The target is a YbjN domain-containing protein from Aureispira.

Target sequence: MPILESHRQLINDAILSLGIKPDICQQKENPNLWKLHRGTAQVIIVVQESTNHLEDKVSTISMMSPILQIPTDFEKTKELYDFILDANHKLITESFSVSNQWLLLNSSYYLDDMRRQEIIQMLDALSFHAQSFIRIIGEEFGINQETK

Starting binder: SEAIEIAYREFKEKLKEYRETGDEELLDEMVDKLVEIMSAPGPSKDMGYFEAYALLRNLPDELLESLKERVEESEKASEEVKEALKELIEKFIN

Computed backbone of the complex, before any changes:
Amino acid sequence: MPILESHRQLINDAILSLGIKPDICQQKENPNLWKLHRGTAQVIIVVQESTNHLEDKVSTISMMSPILQIPTDFEKTKELYDFILDANHKLITESFSVSNQWLLLNSSYYLDDMRRQEIIQMLDALSFHAQSFIRIIGEEFGINQETK
Amino acid sequence: SEAIEIAYREFKEKLKEYRETGDEELLDEMVDKLVEIMSAPGPSKDMGYFEAYALLRNLPDELLESLKERVEESEKASEEVKEALKELIEKFIN
């Protein structure tokens, strides 16, 4: 199998082993992209080919979970950023980022030697942490995700 | 992690009651909840730290000092948990 096709199959196998149908998650317009839910967390999985600093061809897997949308002119922005910077220091395999006012929890690795179990652990850890951070950040910073 | 979420909410309830009554027995109960949160096993251990962080970050200095004293005297906390909680509390004292 081509390197990228074999990596897509590995991800499909990992998703299937969690009891989720990968064809429902895998996007028709982009087969390198999966979208799924685990509890309150949405998880987006992307596989990419790239070139490392040694010009070697490498593949990467990235998972991200949107935590919440940061309100415009959020008065507690500095306090939130202090929290997530401390979290980035303490978390082992995940990190926060902000993109287009979304607070995201991310996890990325090189895929070339990854096994199915490592992808499963990656997904489990991300979704577990994301669910907890959605709750505590939403509550403690007063960010309501409901639009009622 | 359901146990952590319950302890987190109980801490907030006891804090609200403390602010209304001044009952210092509630400070001991609040410490017990922090210890429960910080003592979570396995994958929940990392989240316990962030749950405690979220509870402590905006408390006034005098309350933080009182909680720190009671953490040191806790019979329920391991020495590792006592040190981690004291370090976290000191992070927020000016």

All structures and binding effects described here were computed, not measured.

## Step 1: N58K

The binder's loop residue N58 only grazed the target's E79. The predicted effect of N58K was favorable for binding, and this design became the reference, the running best on which further mutations were made. K58 formed a salt bridge with E79, and the binder's R57 gained one with target E140. A positive charge probably suited this acidic patch.

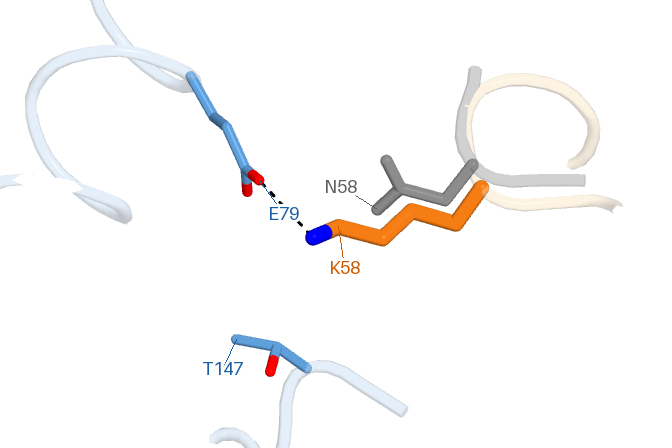
N58K near target E79, with the old side chain in gray, the new one in orange and target residues in blue. Dashes in these pictures mark polar contacts in a single prediction; the discussion ignores those that don't recur across predictions.

## Step 2: R57Q

The binder's R57 formed salt bridges with target E79 and E140, hydrogen-bonded to the E140 backbone and lay against F141. With R57Q, the binder was predicted to hold the target less firmly, so arginine stayed. Glutamine merely brushed target E79, F83 and F141, and losing the charge pairs was the likely cost.

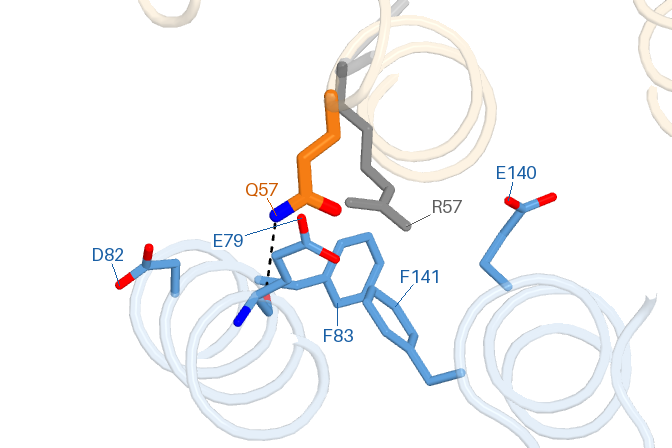
R57Q with target E79, F83, E140 and F141.

## Step 3: E51Q

Next came E51Q in binder helix 3, where the glutamate paired with target R135 and touched I136. Predicted binding was diminished, and the mutation was dropped. Q51 kept the I136 contact but lost the salt bridge. Since the two side chains are similar in size, the charge appeared to matter.

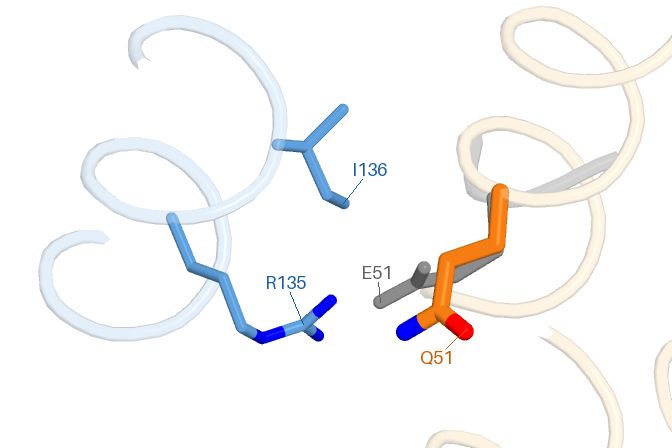
E51Q with target R135 and I136.

## Step 4: Y49D + K58N

The binder's Y49 hydrogen-bonded to target D86 and rested against K90, while K58 paired with E79. Owing to Y49D + K58N, the modelled complex weakened sharply, and the reference stood. No reliable binding arrangement emerged. The pair undid step 1 and put a negative charge where D86 might repel it, but those effects could not be separated.

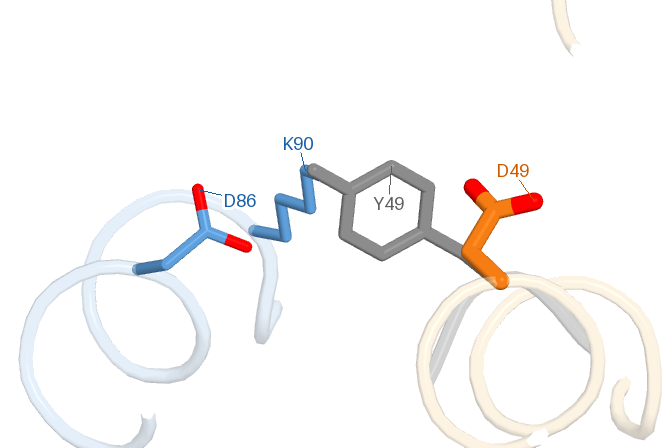
Y49D with target D86 and K90.

## Step 5: Y8T + F50Y

Y8 in binder helix 1 hydrogen-bonded to target E140, and F50 in helix 3 nestled among target F83, A87, K90, L91 and F133. Y8T + F50Y was computed to be unfavorable for binding and was discarded. T8 made no lasting contact, and Y50 lost K90 and L91. The shorter reach at 8, a hydroxyl in a largely nonpolar site at 50, or both could have been responsible.

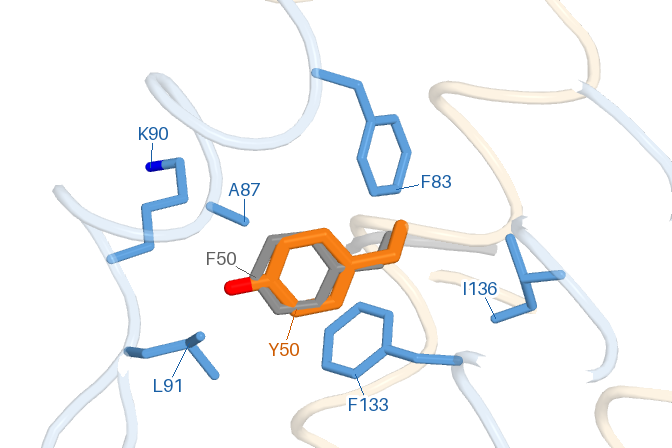
F50Y with target F83, A87, K90, L91 and F133.

## Step 6: A54L

The small A54 in binder helix 3 touched only target E140. With A54L, the binder held the target more firmly in the prediction, making this the new reference. Leucine reached target F83, I136 and F141 as well as E140, probably filling hydrophobic space that alanine had left empty.

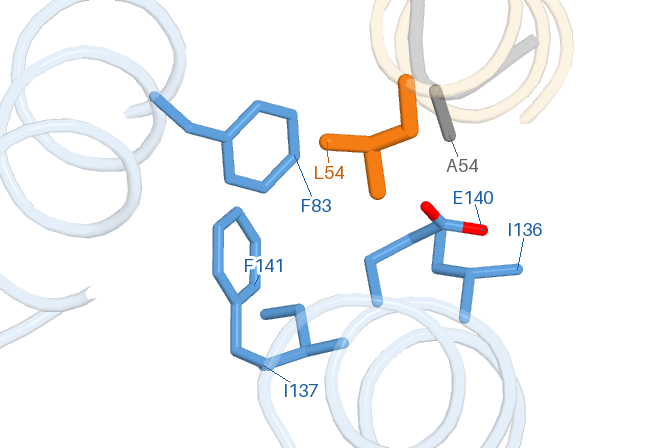
A54L with target F83, I136, E140 and F141.

## Step 7: F11Y + S44D

This step examined F11Y + S44D. The binder's F11 had no steady target contact, and S44 skimmed target F128. Predicted binding was enhanced, and both mutations were carried forward. Y11 still stood clear of the target and D44 still only skimmed F128, so the contacts did not explain the gain.

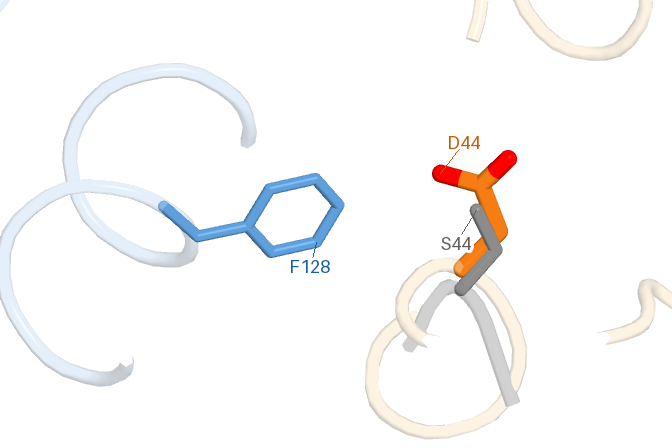
S44D with target F128.

## Step 8: D61N

D61 in binder helix 4 had no regular partner on the target. After D61N, the modelled complex stayed about as strong as before, and the reference was unchanged. N61 found no partner either, consistent with a position outside the interface.

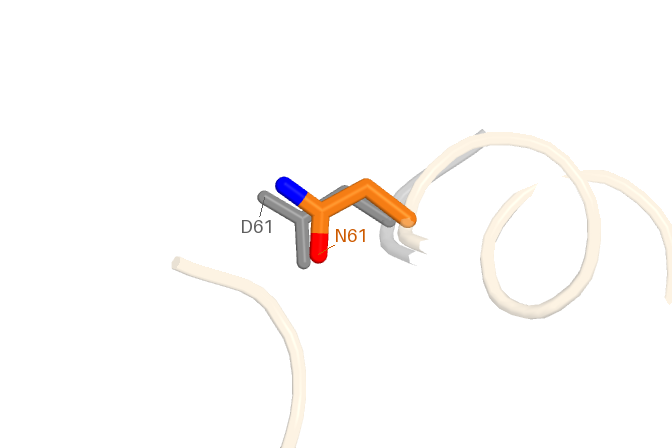
D61N, with no target residue close enough to draw.

## Step 9: K12Q + R19N

In binder helix 1, K12 formed salt bridges with target E139 and E140, while R19 did not engage the target. The predicted effect of K12Q + R19N was unfavorable, and neither was kept. Q12 managed only a hydrogen bond to E139, and N19 remained out of contact. The lost charge pairs were the likelier cause, though K12Q was not tested alone.

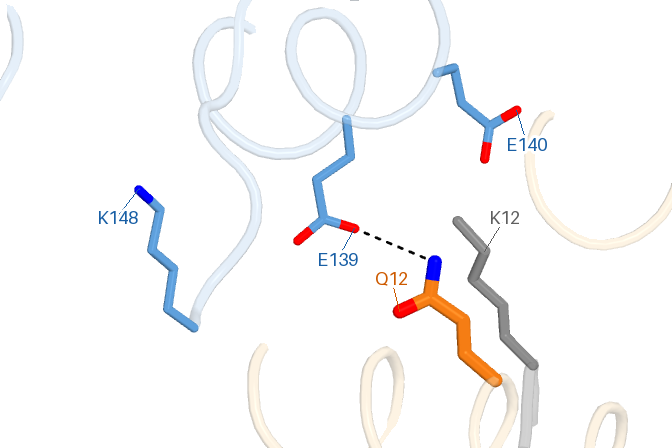
K12Q with target E139 and E140.

## Step 10: E5A + G48A + L67I

The binder's E5 formed a salt bridge with target R135, whereas G48 and L67 made no steady target contacts. With E5A + G48A + L67I, the binder was expected to hold the target more firmly, and this became the reference. A5 still touched R135 without the salt bridge, A48 and I67 stayed off the target, and the binder's K12 settled against target E139. Alanine favors helices, so a steadier binder was a possible explanation, but no single mutation could be credited.

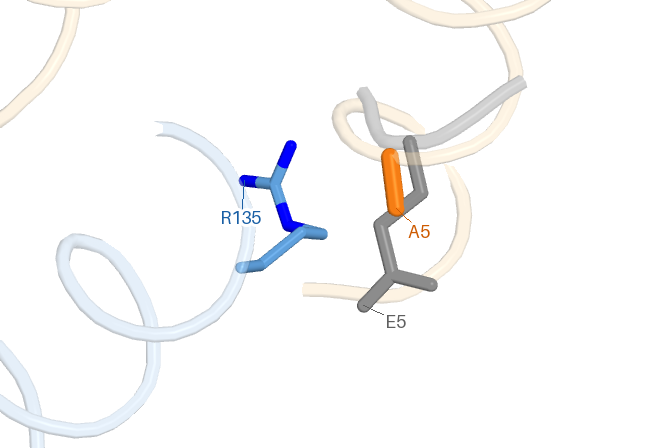
E5A with target R135.

## Step 11: F50L + R57K

Here F50L + R57K altered the binder's ring in the F83/F133 patch of the target and its arginine between E79 and E140. Predicted binding was greatly diminished, and both were rejected. L50 lost target K90 and L91, while K57 kept E79 but lost E140 and F141. Each replacement preserved the general chemistry, which suggested that size and shape mattered at one or both positions.

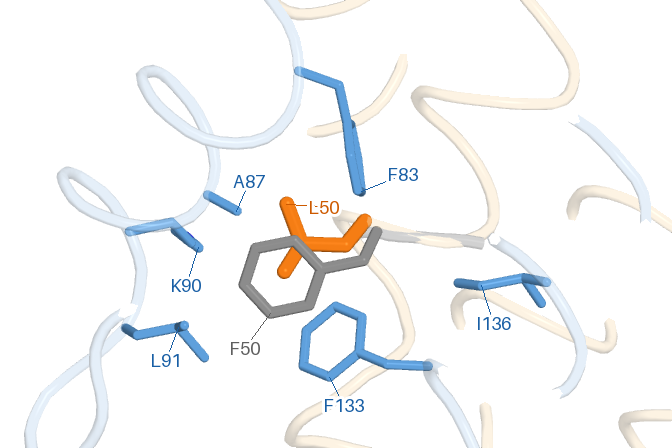
F50L with target F83, A87, K90, L91 and F133.

## Step 12: S1N + Y8R + K91R

The binder's S1 grazed target F128, Y8 touched I136 and hydrogen-bonded to E140, and K91 in helix 5 paired with D86. Owing to S1N + Y8R + K91R, the predicted complex weakened, so the reference stood. N1 leaned on F128, and R91 kept its salt bridge. R8 gained salt bridges with target E139 and E140 but also came close to the positive R135, whose repulsion may have offset them.

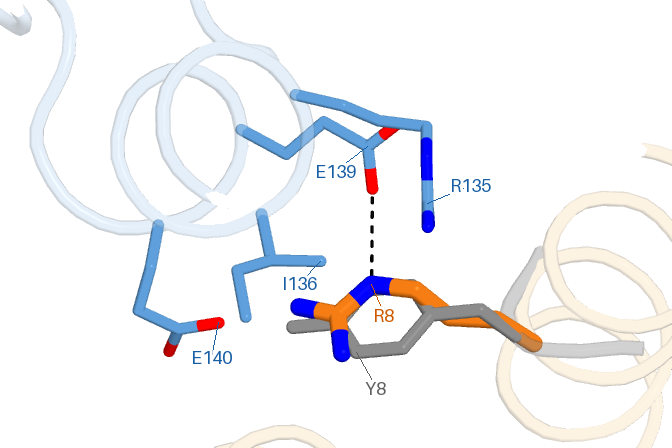
Y8R with target R135, I136, E139 and E140.

## Step 13: I4M + E51I

The binder's I4 brushed target R135, the salt-bridge partner of E51. I4M + E51I came out unfavorable for predicted binding and was set aside. M4 made no lasting contact, and I51 retained only target I136. As in step 3, removing the charge at 51 was a plausible cause, although the binder's K12 also lost its hold on target E139.

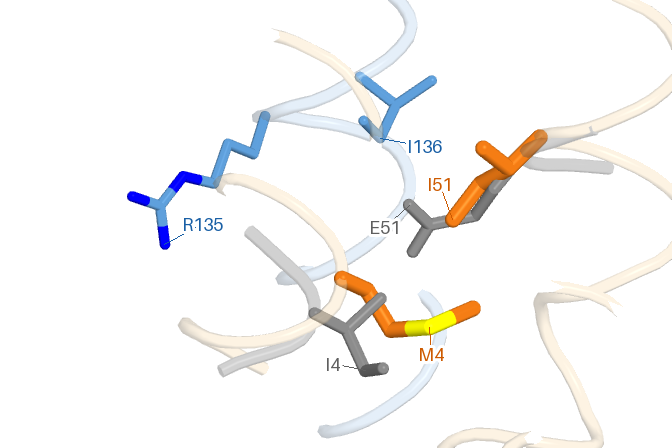
E51I and I4M with target R135 and I136.

## Step 14: F50E

This step changed only the binder's F50, seated among target F83, A87, K90, L91 and F133. With F50E, the modelled binder held the target far less firmly, and phenylalanine stayed. E50 lost K90 and L91 and sat near the like-charged target D86. Placing a carboxylate against nonpolar side chains probably added to the penalty.

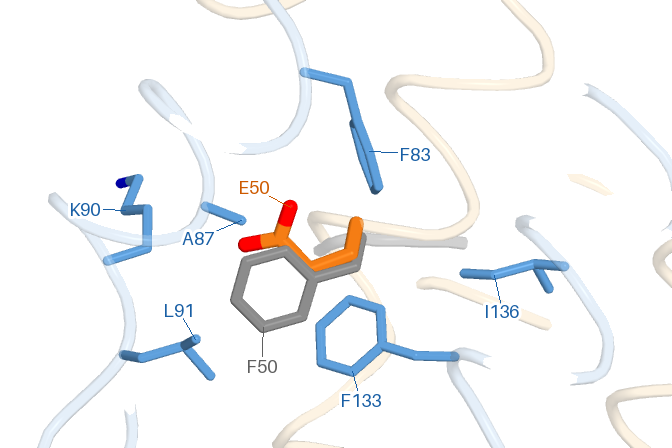
F50E with target F83, A87, K90, L91 and F133.

## Step 15: Y8D + K12R + F50L

Next, Y8D + K12R + F50L changed the binder's Y8 and K12, which engaged the target's I136, E139 and E140 region, along with the ring near F83 and F133. Predicted binding was greatly diminished, and none was kept. The model could not place the binder with confidence. An aspartate near target E140 and a smaller side chain at 50 were both plausible liabilities.

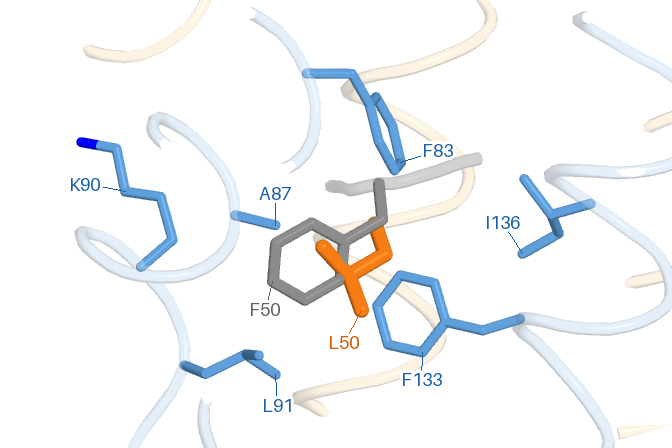
F50L with target F83, A87, K90, L91 and F133.

## Step 16: D44R + M47L + Y53F

In binder helix 3, D44 skimmed target F128, M47 lay against H129, S132 and F133, and Y53 touched F83 and D86. Owing to D44R + M47L + Y53F, the computed complex weakened substantially, leaving the reference in place. R44 and L47 both contacted F128, and L47 kept methionine's partners. However, F53 lost D86, and the binder's D46 lost its hydrogen bond to target H129. Those losses may have contributed, but the blame could not be assigned.

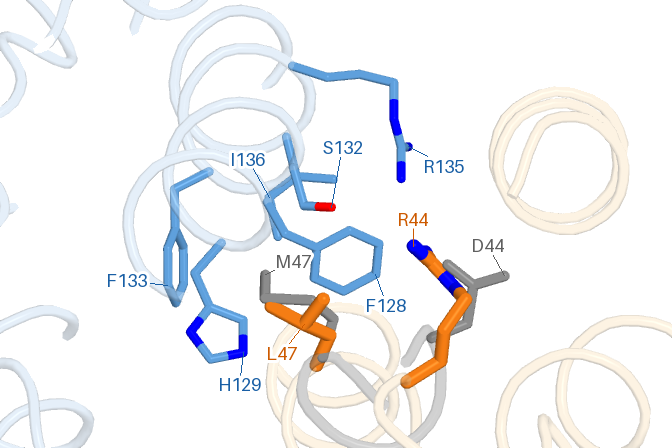
M47L and D44R with target F128, H129, S132 and F133.

## Step 17: Y49F

The binder's Y49 rested against target K90 and D86, hydrogen-bonding to the latter. The predicted effect of Y49F was roughly neutral, and the reference kept tyrosine. F49 still touched K90, while the binder's Y53 took over the hydrogen bond to D86, which probably compensated for the missing hydroxyl.

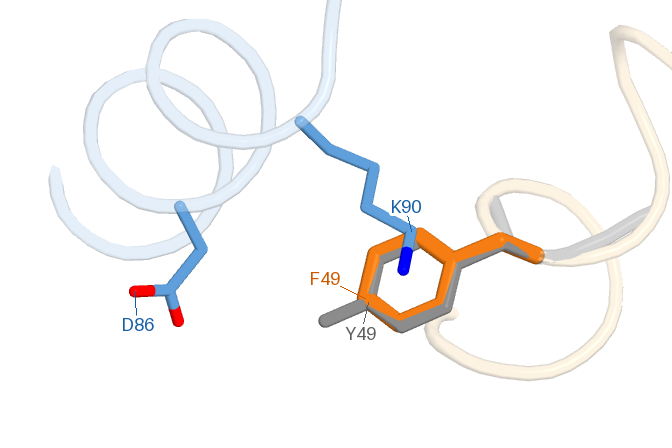
Y49F with target D86 and K90.

## Step 18: D46N + F50S + R57W

The binder's D46 hydrogen-bonded to target H129, F50 occupied the nonpolar patch, and R57 paired with E79 and E140. With D46N + F50S + R57W, the binder was predicted to hold the target much less firmly, and the mutations were dropped. No dependable complex emerged. Removing the ring at 50 and the charge at 57 together probably cost too much, in line with steps 14 and 2.

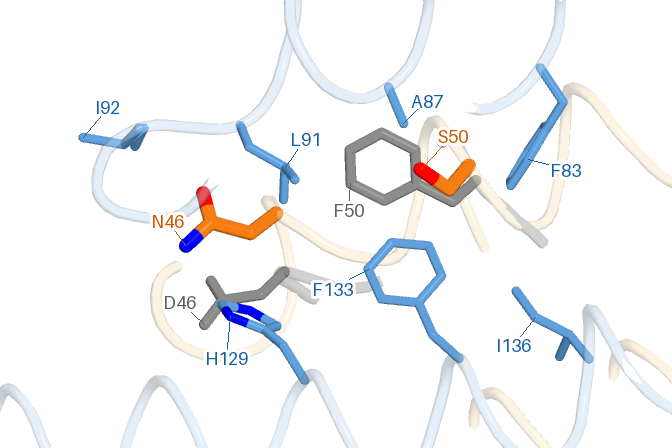
F50S and D46N with target F83, A87, L91, H129 and F133.

## What the predictions favor

The best design was the reference from step 10, carrying E5A + F11Y + S44D + G48A + A54L + N58K + L67I. Its predicted binding was far better than the start's, with a confidently modelled interface.

Final binder: SEAIAIAYREYKEKLKEYRETGDEELLDEMVDKLVEIMSAPGPDKDMAYFEAYLLLRKLPDELLESIKERVEESEKASEEVKEALKELIEKFIN

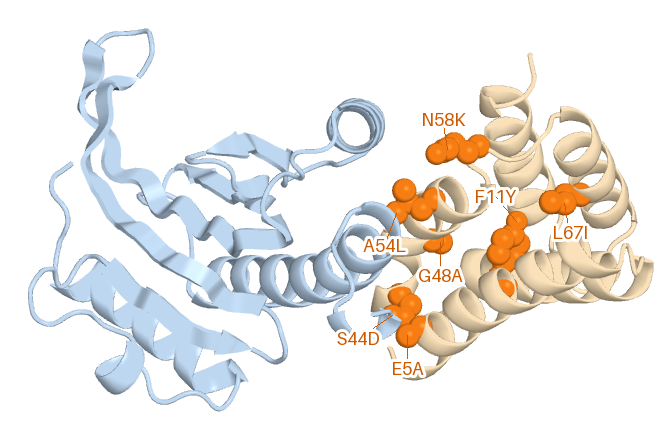
The final complex, with the target in pale blue, the binder in pale orange and side chains that differ from the start as orange spheres.

The predictions favored a hydrophobic center on binder helix 3: phenylalanine at 50 against target F83, A87, L91 and F133, and leucine at 54 against F83, I136 and F141. Either tyrosine or phenylalanine served at 49. The binder's D46, M47 and Y53 extended this face, though none was tested alone.

Around that center, they favored complementary charges: binder E51 for target R135, R57 for E79 and E140, K58 for E79 and, less certainly, K12 for E139 and E140. Tyrosine at 8 also appeared to suit target I136 and E140.

The clearest things to avoid were an acid at binder position 50 and loss of the charge at 51 or 57. Every design that replaced F50 or Y8 fared worse in the predictions, though usually with other mutations present. Salt bridges alone were an unreliable guide, since a design that added them at position 8 fell behind and one that gave up E5's moved ahead.